Mutating a minibinder against a bacterial cyclic nucleotide-binding domain

The target is a bacterial cyclic nucleotide-binding domain-containing protein.

Target sequence: MEQDQKQAVIQKIQELRGLRIFSVLTDRDIFEVMKRSDIISVPEGSTVFTEGDEDQALYVIIKGEFEVTARSPVSGELIRFSCAGQGLVFGEMAFLDRQPRSATITATEDSEVFGFTREDYEDLLAASPATAARFMMGVAEILSRRLRGVDQRIKHST

Starting binder sequence: MSILDEVLEFLSKIEDPKKEKQRQKVFVILVFYEILQDDGSKIPPIFKKDAEKLIKALRELGVPESFIEKMKKNGFL

Nothing here is measured in a lab: every structure and every outcome is a computed prediction.

Trial 1 is E9Q+F27Q+V28A+I46A. On the binder's second helix, F27 lies against target Q5, K6 and V9, and V28 also meets V9. Binder E9 and I46 only graze target E2 and K35, respectively. This variant is predicted to be a far weaker binder than the starting design, and it has no reliable placement on the target. Stripping hydrophobic cover from V9 is a plausible cause, but four simultaneous mutations leave the blame unassigned.

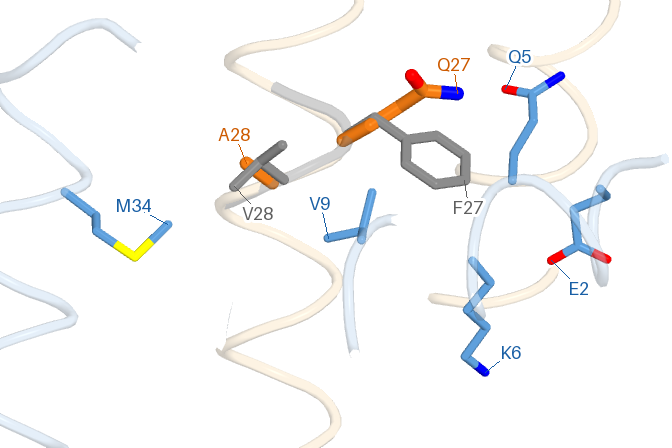
F27Q and V28A, with the variant laid onto the earlier pose near target Q5, K6 and V9; in close-ups, old side chains are gray, new ones orange and target residues blue. The close-ups each come from a single predicted structure, whose polar contacts are dashed; the text follows the consensus of the predictions, so the two can differ.

Trial 2 is S12F, in the binder's first helix, where the serine touches target E2 and has a backbone hydrogen bond with Q5. Under S12F, predicted binding is worse. The modelled pose is too uncertain to read contacts from, so I can only guess that the ring is hard to accommodate in this version of the binder.

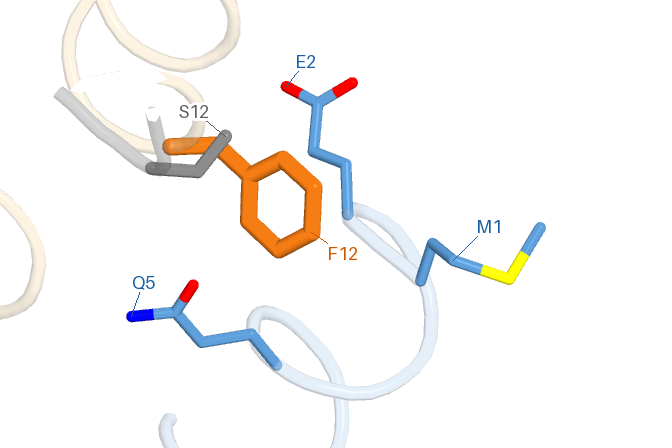
S12F beside target M1, E2 and Q5.

Trial 3 is K21H, replacing a second-helix lysine that just brushes target D38. Once K21H is introduced, the predicted interaction stays about the same. The histidine hydrogen-bonds to D38, while binder K25 loses a hydrogen bond to the backbone of target K35, so gain and loss may cancel. The starting design stays.

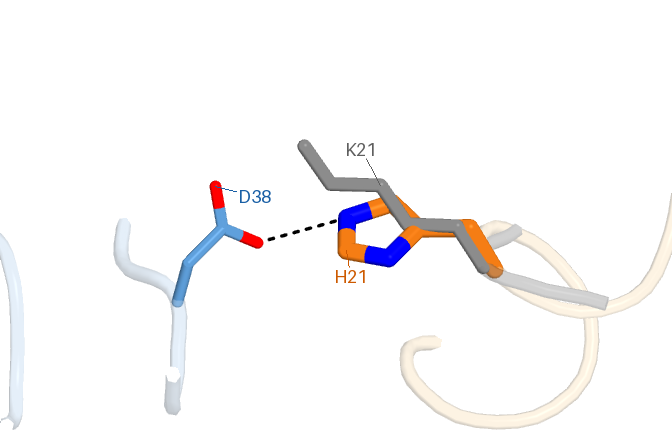
K21H beside target D38.

Trial 4 is F27W, enlarging the binder ring that rests on target Q5, K6 and V9. The prediction places it far below the starting design, with no dependable pose. Tryptophan is probably too bulky and rigid to fit against this stretch of target helix.

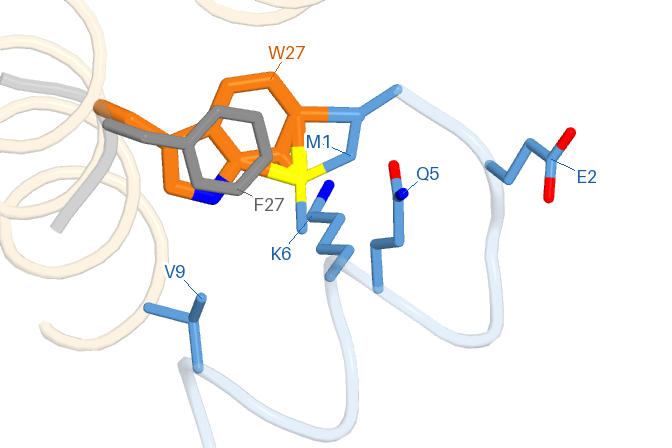
F27W with target E2, Q5, K6 and V9.

Trial 5 is F47N, in a binder loop where the phenylalanine leans on target E32. This variant is predicted to be a stronger binder, and it becomes the best design so far. The asparagine makes only glancing contact with target R36 and A127, so new contacts hardly explain the gain. A small polar residue may simply suit these charged surroundings better than a greasy ring.

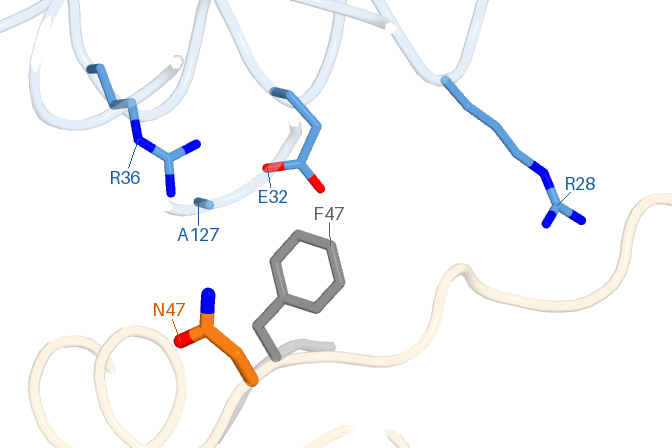
F47N among target R28, E32, R36 and A127.

Trial 6 tries K21H on top of F47N, with the binder's lysine still at the fringe of target D38. Modelled binding is essentially unaffected. The histidine both hydrogen-bonds to D38 and rests against it, but an exposed hydrogen bond competes with water and often earns little. The mutation is not kept.

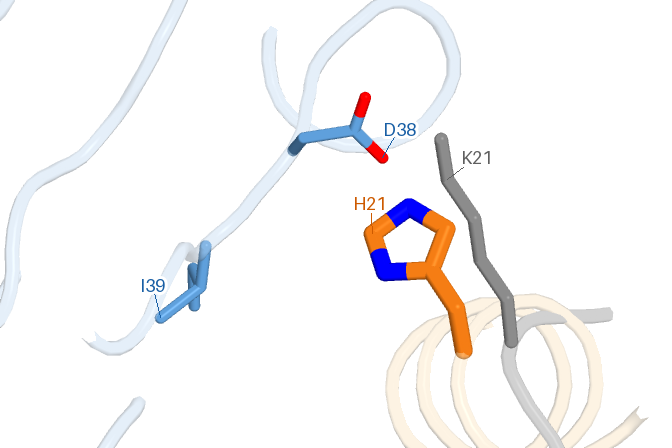
K21H next to target D38 and I39.

Trial 7 is V28M, where the binder's short valine reaches only target V9. Once the methionine is in, the predicted interaction strengthens, and V28M is carried forward. M28 keeps V9 and adds target K12, M34 and I39. The likely reason is reach: a long, flexible, nonpolar side chain can fill a largely hydrophobic patch that valine leaves open.

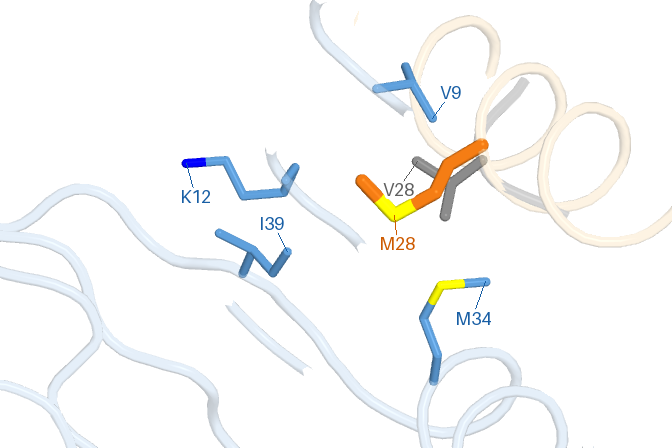
V28M with target V9, K12, M34 and I39.

Trial 8 is S12V, at the binder serine that meets target E2 and shares a backbone hydrogen bond with Q5. The prediction puts it about level with the best design so far, so the serine stays. Valine touches both E2 and Q5 without that hydrogen bond, which looks like an even trade.

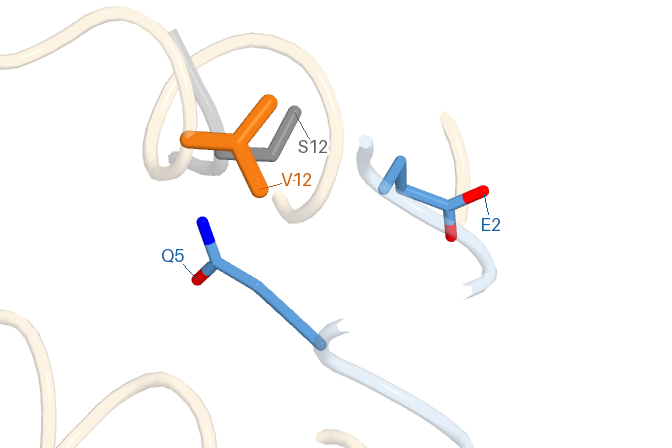
S12V beside target E2 and Q5.

Trial 9 is F32E. This second-helix binder ring nestles among target I13, D27, I30, F31 and M34. The variant is predicted to be a weaker binder than the best design so far. Glutamate retains I13 and F31 and forms a salt bridge with target R17, while binder M28 and V31 pick up target I13 and binder I35 picks up I10. Apparently none of that pays for putting a charge in a mostly hydrophobic pocket and giving up I30 and M34.

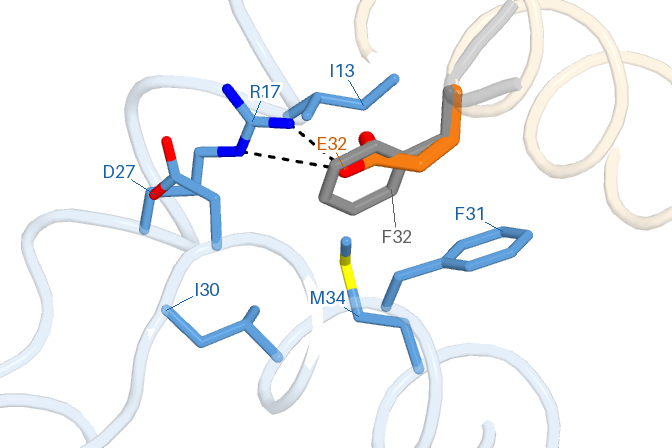
F32E among target I13, R17, I30, F31 and M34.

Trial 10 is R23K, at a second-helix binder arginine that hydrogen-bonds to target Q5. Under R23K, predicted binding is about unchanged, and arginine stays. The lysine only skims Q5, and binder M28 gains contact with target I13. The lost hydrogen bond seems to be worth little.

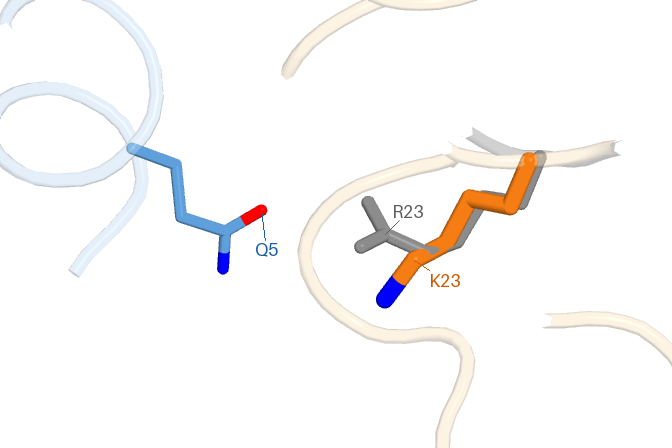
R23K beside target Q5.

Trial 11 is D50T, in the binder's third helix. The aspartate forms salt bridges with target K35 and R36, though it also sits near the acidic E32 and D123. Once D50T is introduced, the modelled interaction weakens sharply. Threonine hydrogen-bonds to D123, but both salt bridges vanish. Binder K49 also loses its salt bridge to D123, and binder K25 its hydrogen bond to the backbone of target M34. I infer that a negative charge here helps hold the binder in position.

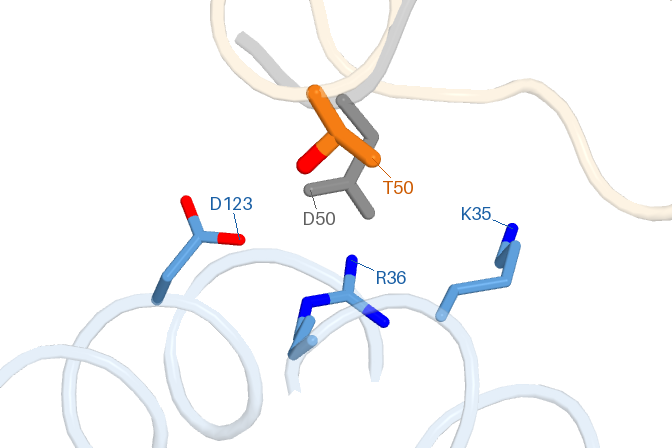
D50T with target K35, R36 and D123, the old binder laid onto the new pose.

Trial 12 is F27M, again replacing the binder ring against target Q5, K6 and V9. The prediction places it above the best design so far, and it is kept. Methionine touches only V9, but binder I29 now reaches target M34 and binder V31 reaches target I13. Binder D5 also no longer sits close to the like-charged target E2. A slimmer, pliable hydrophobe may let the whole helix settle more snugly, which would fit the poor result with tryptophan.

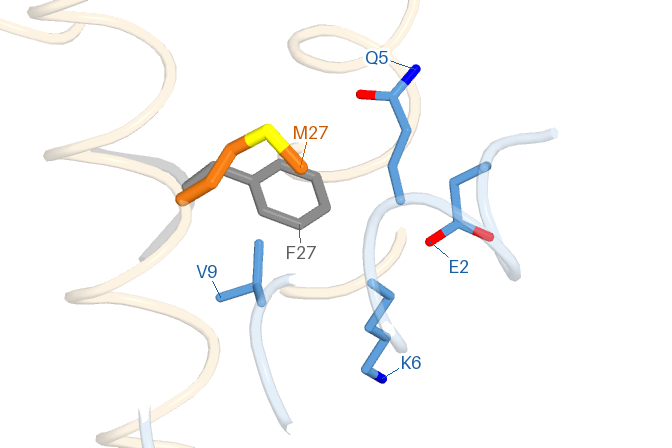
F27M with target E2, Q5, K6 and V9.

Trial 13 puts K21H into the design carrying both new methionines, where the lysine has only slight contact with target D38. The variant is predicted to be about as effective a binder as the best design so far, and it is not adopted. Histidine again hydrogen-bonds to D38, and again that bond seems to add little.

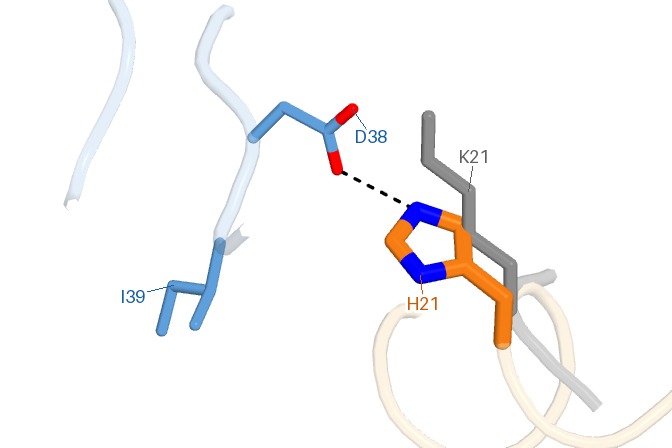
K21H near target D38 and I39.

Trial 14 is S12F+K13G+K21H+I46P. Binder S12 has its contacts with target E2 and Q5, and K13 has no consistent partner. Binder K21 and I46 lightly touch target D38 and K35, respectively. Under this combination, predicted binding is better, and all four mutations are carried forward.

F12 spreads across target E2, Q5 and K6 and retains the backbone hydrogen bond with Q5, while H21 bonds to D38. G13 and P46 make no lasting target contact. Binder K42 gains a backbone hydrogen bond with target R28, and binder I29 loses touch with K35. Since S12F alone fared worse earlier, its effect may depend on context, perhaps the neighboring glycine or the slimmer M27. Proline might also stiffen the loop, but no single mutation can take the credit.

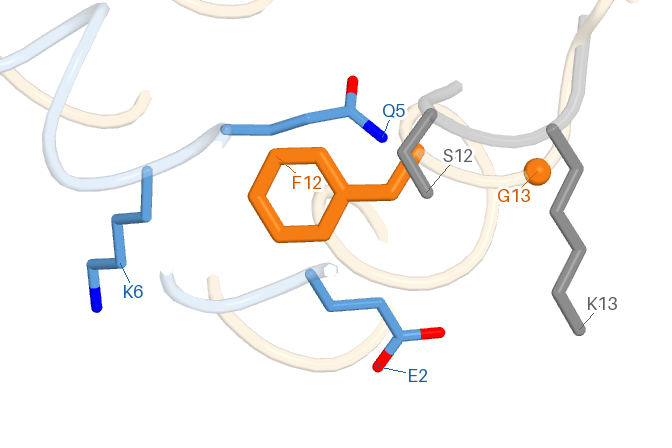
S12F and K13G near target E2, Q5 and K6.

Trial 15 is D50E, lengthening the binder acid that pairs with target K35 and R36 near E32. With D50E introduced, the predicted interaction persists about unaltered, so aspartate stays. Glutamate preserves both salt bridges and adds some packing against R36. Set beside the threonine result, this suggests that charge matters more here than exact length.

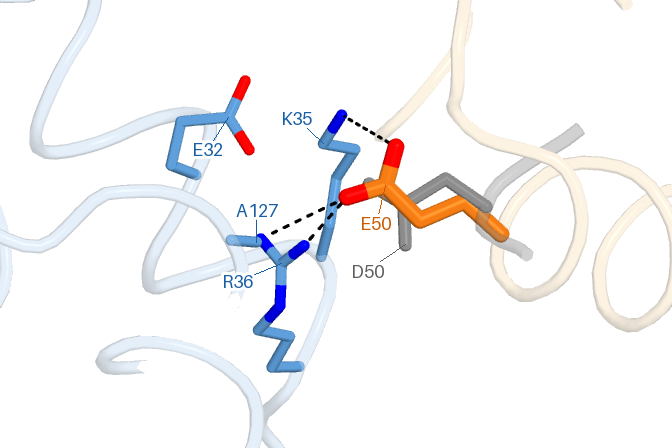
D50E with target E32, K35, R36 and A127.

Trial 16 is L8Y+V31I+F32Y+N47R. Binder L8 grazes target K6, V31 sits on target V9 and I13, F32 fills the pocket of target I13, I30, F31 and M34, and N47 skims target R36 and A127. The prediction places this variant below the best design so far.

Y8 and I31 both press on target K6. Y32 keeps the pocket contacts, touches target R17 and hydrogen-bonds to the backbone of target D27. R47 forms a salt bridge with target D123 but sits near the positive R36. Meanwhile, binder D5 loses its salt bridge to K6, and binder K25 and K42 lose backbone hydrogen bonds with target K35 and R28. Crowding or charge repulsion could be responsible, though these mutations cannot be judged separately.

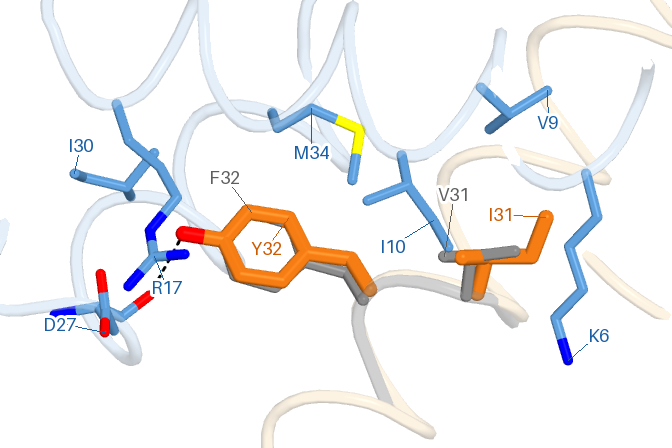
F32Y and V31I with target K6, V9, R17, D27, I30 and M34.

Trial 17 is F32S, swapping the binder ring that contacts target I13, I30, F31 and M34 for a small polar group. This variant is predicted to be a weaker binder. Serine reaches only F31, binder I29 loses target M34, and binder K42 loses its bond with target R28. As with glutamate, the likely problem is a pocket deprived of its large hydrophobic occupant.

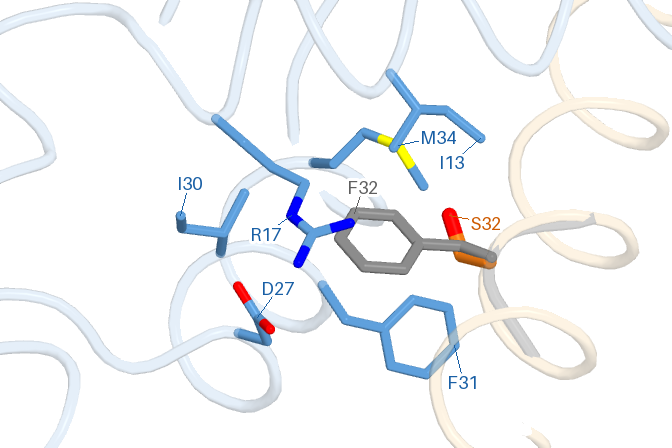
F32S among target I13, I30, F31 and M34.

Trial 18 is R23I, removing the binder arginine that hydrogen-bonds to target Q5. Under R23I, predicted binding is much the same, and the mutation is not kept. Isoleucine finds no regular partner, and the links from binder F12 to the Q5 backbone hydrogen bond, I29 to target M34 and K42 to target R28 drop out. Together with R23K, this suggests that the arginine is dispensable.

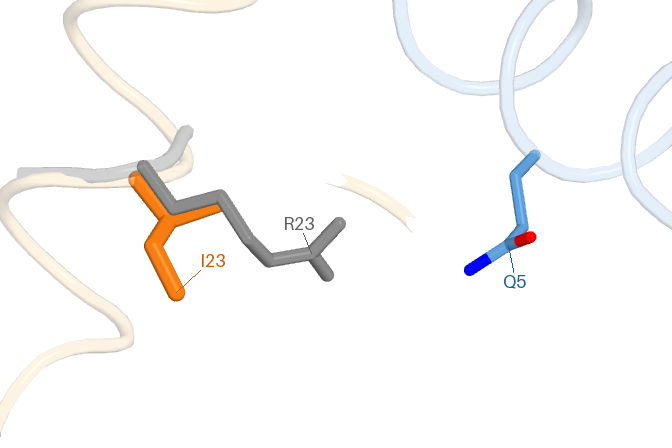
R23I beside target Q5.

The best design overall is the one from trial 14, carrying S12F+K13G+K21H+F27M+V28M+I46P+F47N. It is predicted to bind far better than the starting design, and its interface is modelled with confidence.

Final binder sequence: MSILDEVLEFLFGIEDPKKEHQRQKVMMILVFYEILQDDGSKIPPPNKKDAEKLIKALRELGVPESFIEKMKKNGFL

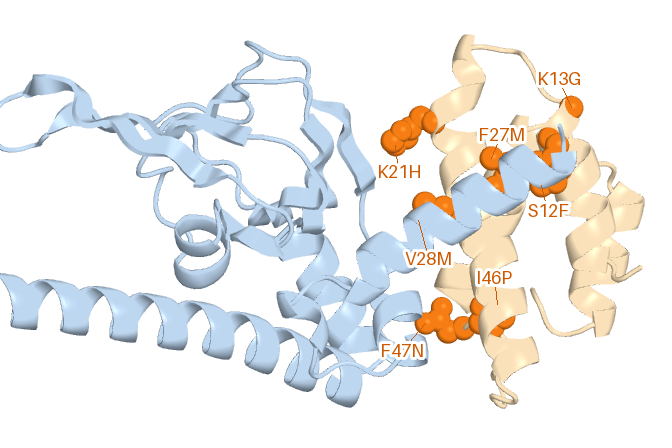
The final complex, with the target pale blue, the binder pale orange and side chains that differ from the start shown as orange spheres.

So what does this target want? The predictions favor a binder helix that covers the hydrophobic surface formed by target V9, I13, I30, F31, M34 and I39. On the binder, that means a large nonpolar ring at 32, with phenylalanine the best tested, a long hydrophobe such as methionine at 28, and a slim, flexible one at 27. Binder I29 and V31 add to this packing.

They also favor an acid at binder position 50, either aspartate or glutamate, facing target K35 and R36, and asparagine over phenylalanine at 47. Binder positions 21 and 23 tolerate the substitutions tried, while phenylalanine at 12 appears in an improved design only alongside other mutations. The choices the predictions disfavor are tryptophan at 27, a charged or small polar residue at 32, and loss of the negative charge at 50. An extra hydrogen bond or salt bridge does not make up for disturbing those anchors in any of these models.